# A nanobody against an mRNA interferase, residue by residue

The target, an mRNA interferase from Lactobacillaceae: MAMYAKQGQIGWMNLSPTVGHEQGRRRPVLIVSNNYFNQHNGGMVKVVPITTNEKEFPLHIELPDDLPIEGKVLLEHERSIDIVSRKFEVICEVPDDYMKKIVHLMKLTY

The starting nanobody: QVQLQESGGGLVQAGGSLRLSCAAAGRTLNDYLIGWFRQAPGKEREFVGTMNFRRGSTYYADSVKGRFIISRDNAKNTVYLQMNSLKPEDTAVYYCAAGPIRGTSRGDWQYWGQGTQVTVSS

Computed backbone of the complex, before any changes:
């Protein structure tokens, strides 16, 4: 069984087009795609980035304050990303009720 | 630059307890996530848990949740891994690592200790 990303995980991922593992820009992301998608698309997942630089905006949702990592998820910056080539490294996982909120809010933009 | 050193490993019977320490030199850990990882021979490195050193908030892998507790001592710039109800499958070299807390910084688990062996006999 291959390791794969799970919906609700937060981890480090290289979002830059930079080649290899050198001084590429790695950022924390939240995995938002469901586990069926994650298992059946050759390592492609859907993520939203996490940042602390953003001001108030309706689609910038604060992480729960009991998580190890700090910041806001940027729902309007959803991307499809190859997790294998981008080296996802887990930090933590959001609570289920938070993840349901995120999915609900993302559905409102479709 | 952060230098990390694990200690406290050893041999323990199944069901027993052990406390690992991760002491940091160079910088305070207040701006870092501290991760615990383990690697058994012939296996990939496995995530164990994370602590935000400043806030004290933690997250644990399912395989250790309820049995392992991460704590810290700010004055000693040290993170601890209290391992209870140990099982033979917990046998591994345990590593601590430090990475940035904030979601806007360039990040990864940047600094790693050299590891400490934990062996759980049946």
């Amino acid at each position: 069984m291959a390791m794969y990303a799970k919906q609700g995980q937060i981890g480090w991922m290289n979002l830059s087009p930079t080649v290899g593992h050198e001084q590429g820009r790695r950022r924390p992301v939240l995995i938002v795609s469901n586990n069926y998608f994650n298992q059946h698309n050759g390592g492609m997942v859907k993520v939203v980035p996490i940042t602390t630089n953003e001001k108030e905006f309706p689609l910038h949702i604060e992480l729960p304050d009991d998580l190890p990592i700090e910041g806001k998820v940027l729902l309007e910056h959803e991307r499809s990303i190859d997790i294998v080539s981008r080296k996802f490294e887990v930090i933590c996982e959001v609570p289920d009720d938070y993840m349901k909120k995120i999915v609900h809010l993302m559905k409102l933009t479709y | 630059q952060v230098q990390l050193q694990e200690s406290g490993g050893g041999l323990v019977q199944a069901g027993g307890s052990l406390r690992l320490s991760c002491a940091a030199a160079g910088r305070t850990l207040n701006d870092y996530l501290i991760g615990w990882f383990r690697q058994a021979p012939g296996k990939e490195r496995e995530f164990v848990g994370t602590m935000n050193f400043r806030r004290g908030s933690t997250y644990y892998a399912d395989s250790v949740k309820g049995r392992f507790i991460i704590s810290r001592d700010n004055a000693k710039n040290t993170v601890y891994l209290q391992m209870n109800s140990l099982k033979p499958e917990d046998t591994a070299v345990y590593y601590c690592a430090a990475g940035p807390i904030r979601g806007t910084s360039r990040g990864d688990w940047q600094y790693w200790g050299q590891g400490t062996q934990v062996t759980v006999s049946s």

The site combines target strands carrying Trp12, Arg26 to Pro28, and Glu89 to Glu93 with loops around Thr52 and from Pro64 to Glu70. Numbering runs sequentially along each chain, without an antibody scheme.

Every structure and change in binding described here is computed, not measured. Each trial makes substitutions in the best binder so far, the incumbent, and is compared with it.

## CDR3 and its neighbors

Trial 1 is I101A, in CDR3, where Ile101 packs against the target's Glu70. Computed binding goes up, and this variant becomes the incumbent. Ala101 trades the packing for a hydrogen bond between its backbone and that of Glu70. A small side chain probably leaves more room around this glutamate, which CDR2 also contacts.

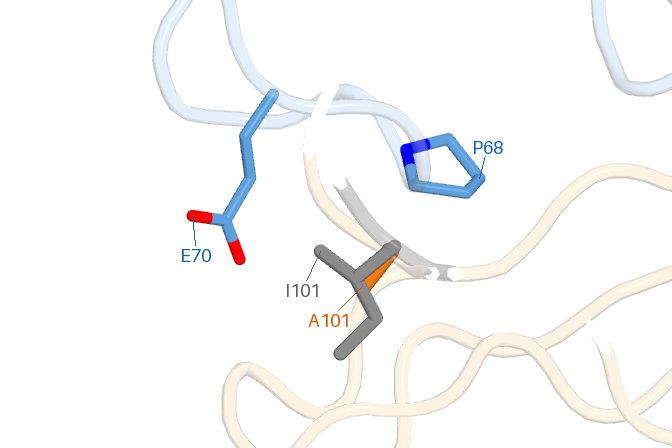
I101A beside the target's Pro68 and Glu70, with the old side chain gray, the new one orange and target residues blue. Here and below, any dashes link polar atoms that lie close in one sampled model; some don't hold up in repeat predictions, and the text doesn't count them.

Trial 2 combines T58G in CDR2 with T104I in CDR3. Thr58 only grazes the target's Pro68, and Thr104 its Arg27 and Pro28. Predicted affinity is lower. Both replacements remain peripheral, while the binder's Phe47 and Trp109 gain packing on the target's Ile91. The contacts do not explain the decline.

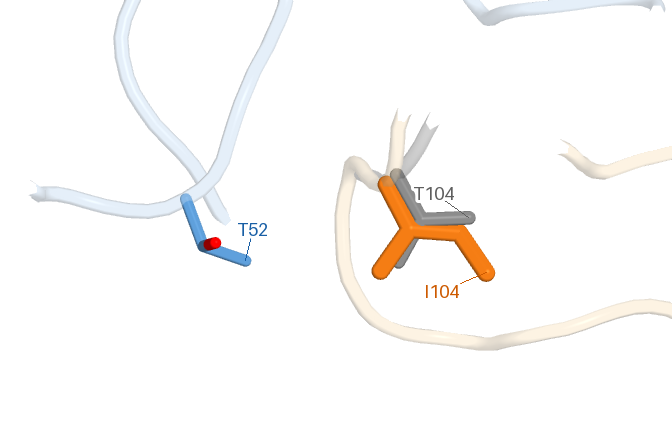
T104I with the target's Thr52.

Trial 3 pairs L33I in CDR1 with G107D in CDR3. Leu33 rests on the target's Trp12, Pro68, Ile69 and Ile91, while the Gly107 backbone hydrogen-bonds to its Trp12 and Arg26. The pair comes out behind in the prediction. Ile33 keeps the same partners, and Asp107 packs on the target's Trp12, Arg27 and Pro28. However, the bond to Trp12 goes, as do the binder's Gly103 backbone bonds to the target's Thr52 and Glu70, so CDR3 may be displaced.

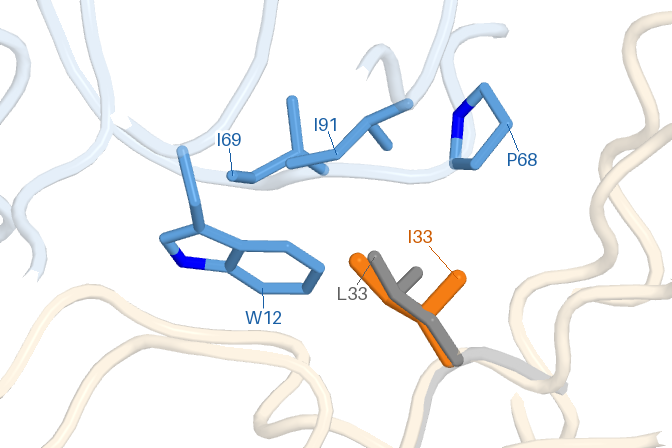
L33I among the target's Trp12, Pro68, Ile69 and Ile91.

Trial 4 makes A101I and G103S. Ala101 bonds through its backbone to the target's Glu70, and Gly103 to both Glu70 and Thr52. The predicted effect is negative. Ile101 returns to packing on Glu70, Ser103 only brushes the surface, and those backbone bonds disappear. Their loss is a plausible cause, though either substitution could be responsible.

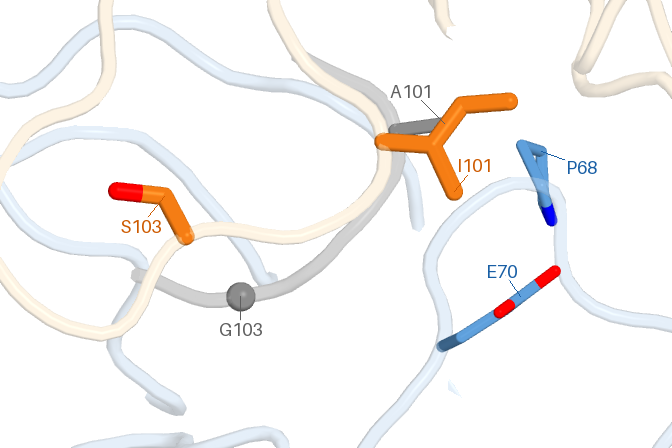
G103S and A101I near the target's Pro68 and Glu70, with the old binder laid onto the new pose.

Trial 5 joins L33I, at the leucine on the target's hydrophobic patch, with A101I, at the alanine bonded to its Glu70. Predicted affinity decreases. Ile101 keeps the backbone bond this time, but Ile33 no longer packs on the target's Trp12, and the binder's Asn52 loses a hydrogen bond to Glu70. Together with trial 1, this suggests that isoleucine crowds position 101.

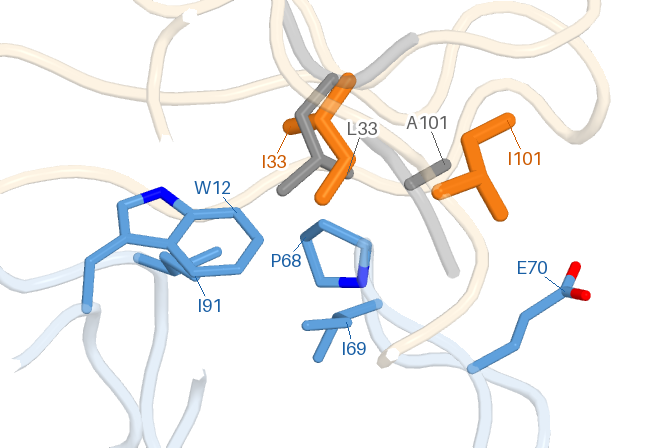
L33I and A101I with the target's Trp12, Pro68, Ile69, Glu70 and Ile91.

## CDR2 along the Pro68 loop

Trial 6 introduces L33M and N52M. Leu33 sits on the hydrophobic patch, while the binder's Asn52 packs on the target's Pro68 and hydrogen-bonds to its backbone and to Glu70. Computed binding goes down sharply. Met33 loses the target's Trp12 and Pro68, and Met52 packs without hydrogen bonding. The binder's Arg55 and Ser57 also release the backbone of the target's Leu67. Methionine cannot stand in for asparagine's amide, which likely contributes.

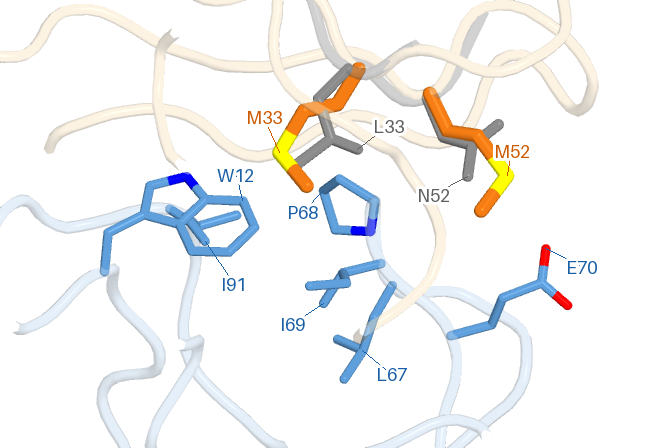
L33M and N52M with the target's Trp12, Leu67 to Glu70, and Ile91.

Trial 7 tests S57G with S105N. Ser57 packs on the target's Asp66 and hydrogen-bonds to its Leu67 backbone, whereas Ser105 skims its Arg26 and Arg27. Predicted affinity is lower. Neither replacement makes firm contact, and the binder's Arg55 loses its own bond to Leu67. Removing the hydroxyl at 57 may loosen CDR2, although it is not tested alone.

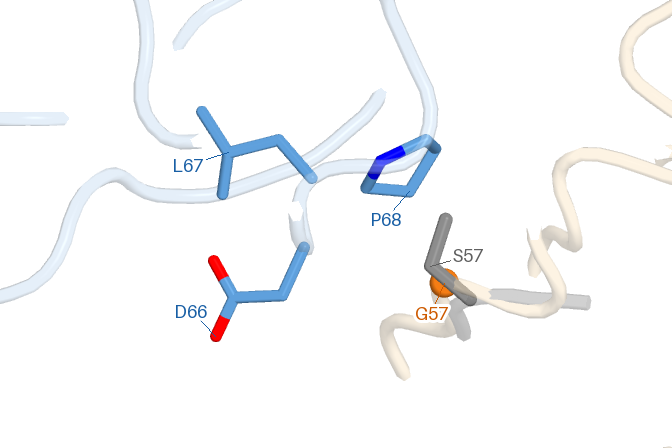
S57G beside the target's Asp66, Leu67 and Pro68.

Trial 8 is T58L, at the threonine that grazes the target's Pro68. Computed binding is essentially unchanged, and the incumbent stays. Leu58 makes only glancing contact with the target's Asp66 and Pro68, so its extra hydrophobic surface probably has little to bury against.

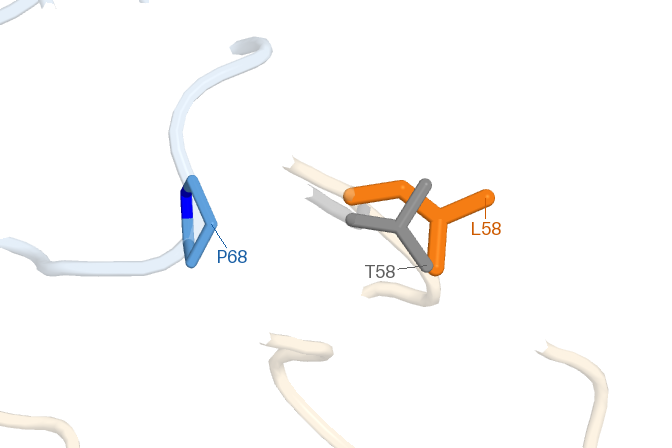
T58L near the target's Pro68.

## Around the Ile91 strand and Thr51

Trial 9 makes Y59L in CDR2. Tyr59 lies against the target's Cys92 and Glu93 and hydrogen-bonds to the latter. The predicted effect is strongly negative. The variant has no reliable pose from which to read contacts. Leucine lacks both the flat ring and the hydroxyl, and this strand plausibly needs one or both.

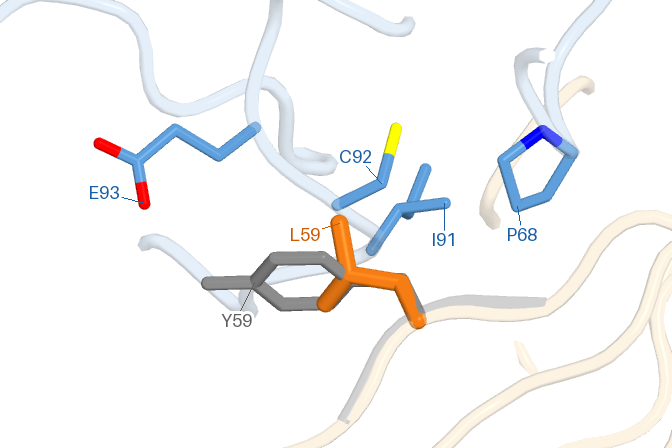
Y59L with the target's Pro68 and Ile91 to Glu93, the variant laid onto the earlier design's pose.

Trial 10 brings together T50M and S105Q. The binder's Thr50, in CDR2, packs on the target's Pro68 and Ile91, while Ser105 lightly touches its Arg26 and Arg27. Predicted affinity decreases steeply. The complex cannot be modelled with confidence. Methionine may be too long for the space at 50, but Gln105 could also contribute.

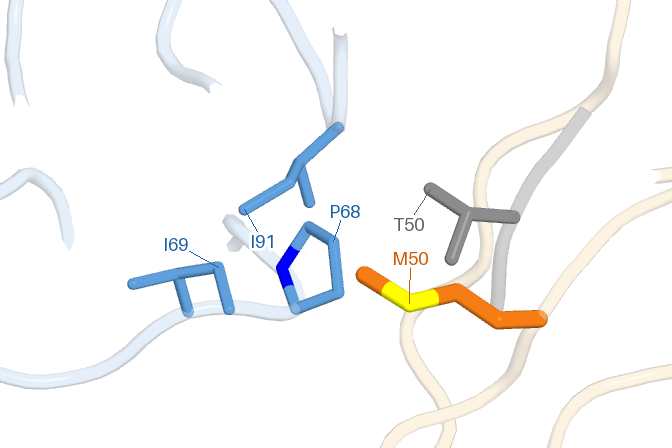
T50M with the target's Pro68, Ile69 and Ile91.

Trial 11 is T104W, at the CDR3 threonine that brushes the target's Arg27 and Pro28. It comes out behind in the prediction. Trp104 packs on the target's Thr51, but the neighboring Gly103 loses a backbone bond to the target's Thr52. The large ring seems to gain contact at the expense of the loop's fit.

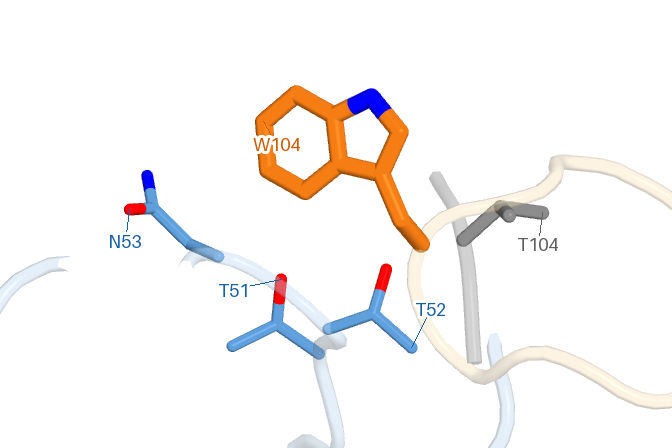
T104W beside the target's Thr51, Thr52 and Asn53.

Trial 12 combines T50F and D108V. The binder's Thr50 contacts the target's Pro68 and Ile91. Asp108, in CDR3, forms a salt bridge with the target's Arg26, though it also lies near the like-charged Glu89. Computed binding goes down a long way, and no dependable pose emerges. Added bulk at 50, the removal of the charge at 108, or both could account for it.

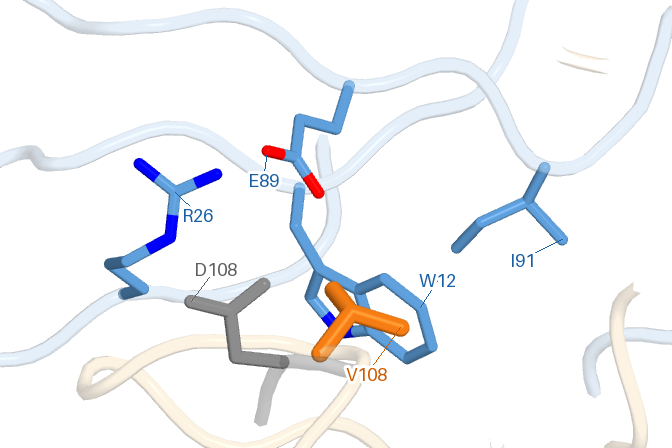
D108V with the target's Trp12, Arg26, Glu89 and Ile91, the variant laid onto the earlier design's pose.

## Between Trp12, Thr52 and Glu70

Trial 13 pairs L33I with G103P. Leu33 packs on the target's Trp12, Pro68, Ile69 and Ile91, and Gly103 makes backbone bonds to its Thr52 and Glu70. Predicted affinity increases, and both substitutions pass into the new incumbent. Ile33 retains Pro68 and Ile91, while Pro103 covers the target's Trp12, Pro28 and Ile69. Pro103 gives up the Glu70 bond but still holds Thr52, which the binder's Arg102 now bonds to as well. The proline ring plausibly fills a hydrophobic hollow and stiffens the loop, although neither substitution is tested alone.

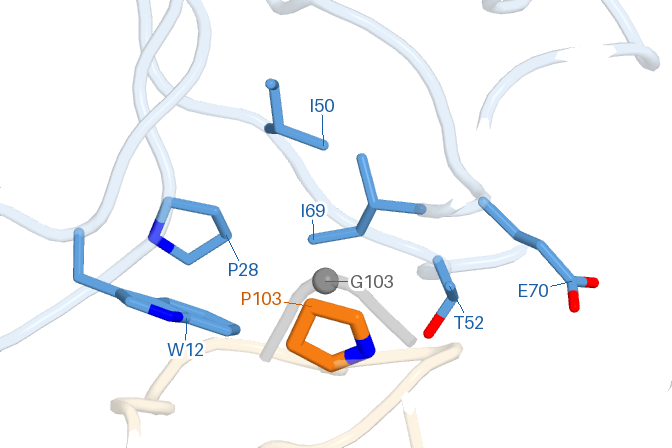
G103P among the target's Trp12, Pro28, Ile50, Thr52, Ile69 and Glu70.

Trial 14 makes Y59R and R102Y. Tyr59 packs on the target's Pro68, Cys92 and Glu93, with a hydrogen bond to Glu93. Arg102 bonds to the target's Thr52 and forms a salt bridge with its Glu70. Predicted affinity is much lower, and the pose is too uncertain to interpret. Losing the tyrosine fits trial 9, but removing the positive charge at 102 may matter too.

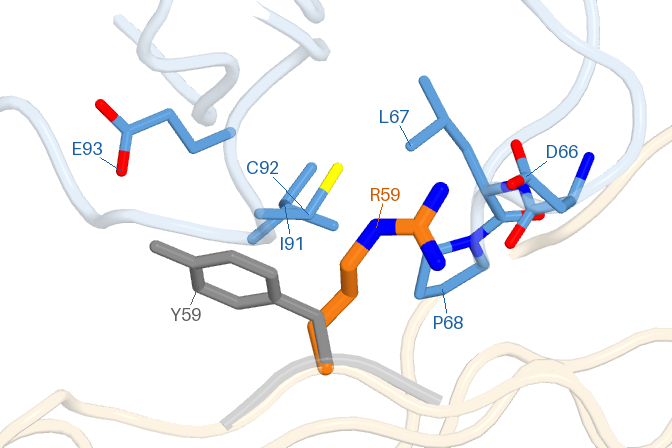
Y59R with the target's Asp66 to Pro68 and Ile91 to Glu93, the variant laid onto the earlier design's pose.

Trial 15 is T104S. In this incumbent, Thr104 hydrogen-bonds through its backbone to the target's Thr51. The predicted effect is about neutral, so the threonine stays. Ser104 keeps that bond, suggesting that the methyl group contributes little.

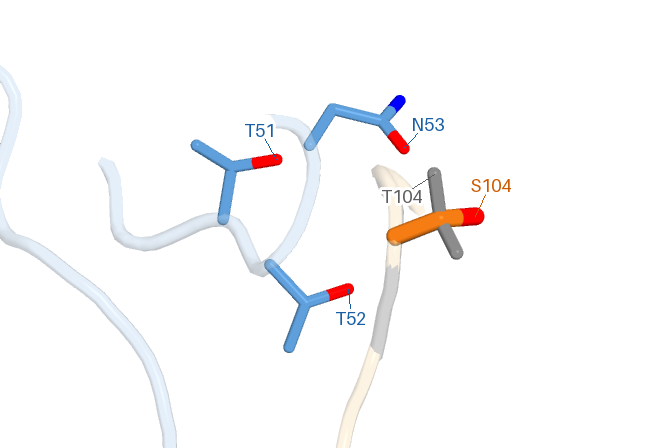
T104S beside the target's Thr51, Thr52 and Asn53.

Trial 16 tests R54N in CDR2 with G99R in CDR3. Arg54 forms a salt bridge with the target's Glu70, and Gly99 scarcely reaches its Trp12. The variant comes out far behind in the prediction. Arg99 packs on Trp12, but Asn54 has no lasting contact. The binder's Ile33 also loses the target's Ile91, and framework Arg45 loses its salt bridge to the target's Glu89. The missing charge pairs and a shift caused by the bulky Arg99 are both plausible causes.

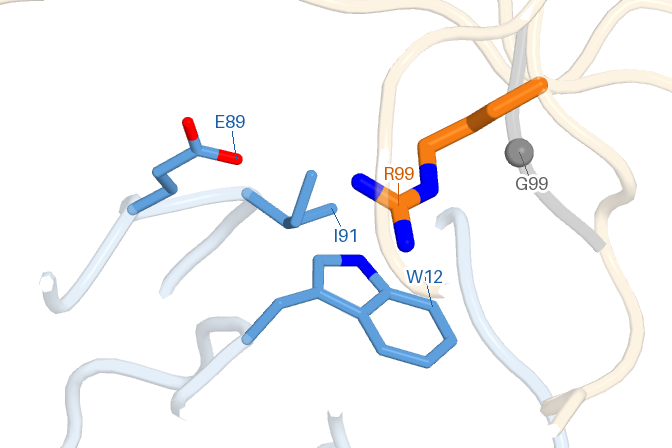
G99R with the target's Trp12, Glu89 and Ile91.

Trial 17 is A101K, at the alanine whose backbone bonds to the target's Glu70. Computed binding goes down. Lys101 keeps that bond and adds packing and a salt bridge with Glu70. However, the binder's Arg54 loses its bridge to the same glutamate, and Arg102 loses its bond to the target's Thr52. The lysine appears to compete for a partner that is already well served.

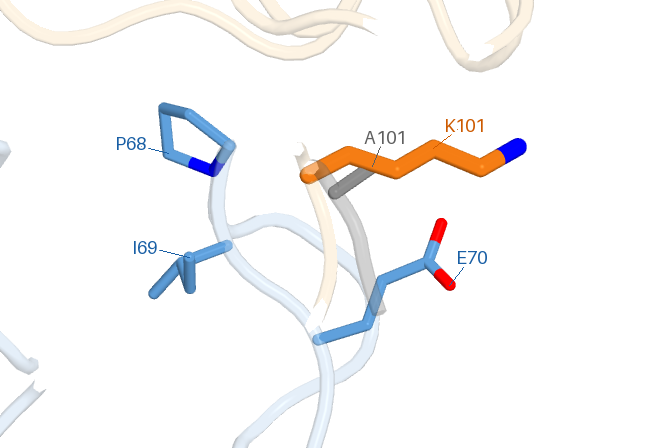
A101K beside the target's Pro68, Ile69 and Glu70.

## The whole interface

The best design comes from trial 13 and carries L33I, I101A and G103P. Its predicted affinity is far higher than that of the starting nanobody, and its interface is modelled with confidence.

Its sequence: QVQLQESGGGLVQAGGSLRLSCAAAGRTLNDYIIGWFRQAPGKEREFVGTMNFRRGSTYYADSVKGRFIISRDNAKNTVYLQMNSLKPEDTAVYYCAAGPARPTSRGDWQYWGQGTQVTVSS

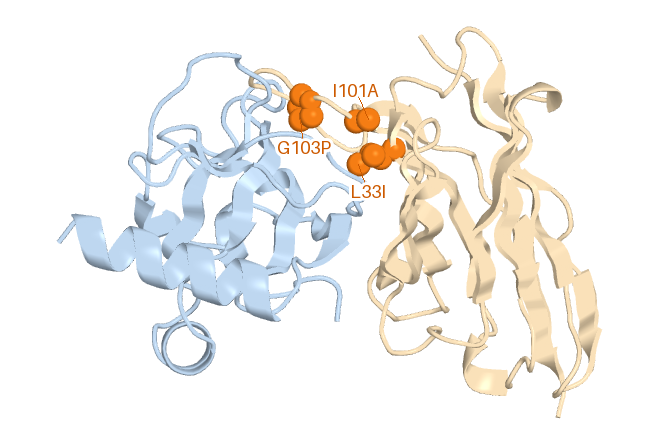
The final complex, with the target pale blue, the binder pale orange and side chains that differ from the start as orange spheres.

## What this target wants

The predictions favor hydrophobic cover for the target's Trp12, Pro68, Ile69 and Ile91. Binder Ile33 and Pro103, favored as a pair, supply it alongside Phe47, Thr50, Pro100 and Trp109. They also favor tyrosine at binder position 59, against the target's Cys92 and Glu93, and a small residue at 101.

Around that core, the favored design uses short polar side chains, Asn52 and Ser57, to hold the backbone of the target's Pro68 loop. Binder Arg54, Arg55 and Arg102 pair with the target's Glu70, Arg45 with its Glu89, and Asp108 with its Arg26, while the CDR3 backbone bonds to its Thr51, Thr52 and Arg26. Most of these roles rest on modelled contacts or paired substitutions, so their individual weight is uncertain.

Binder position 58 accepts leucine and 104 accepts serine with little predicted change. The predictions argue against leucine at 59, isoleucine or lysine at 101, and tryptophan at 104, and more tentatively against bulk at 50, 99 or 107. On this target, a new contact tends to be a poor trade when it disturbs the hydrogen bonds and salt bridges around it.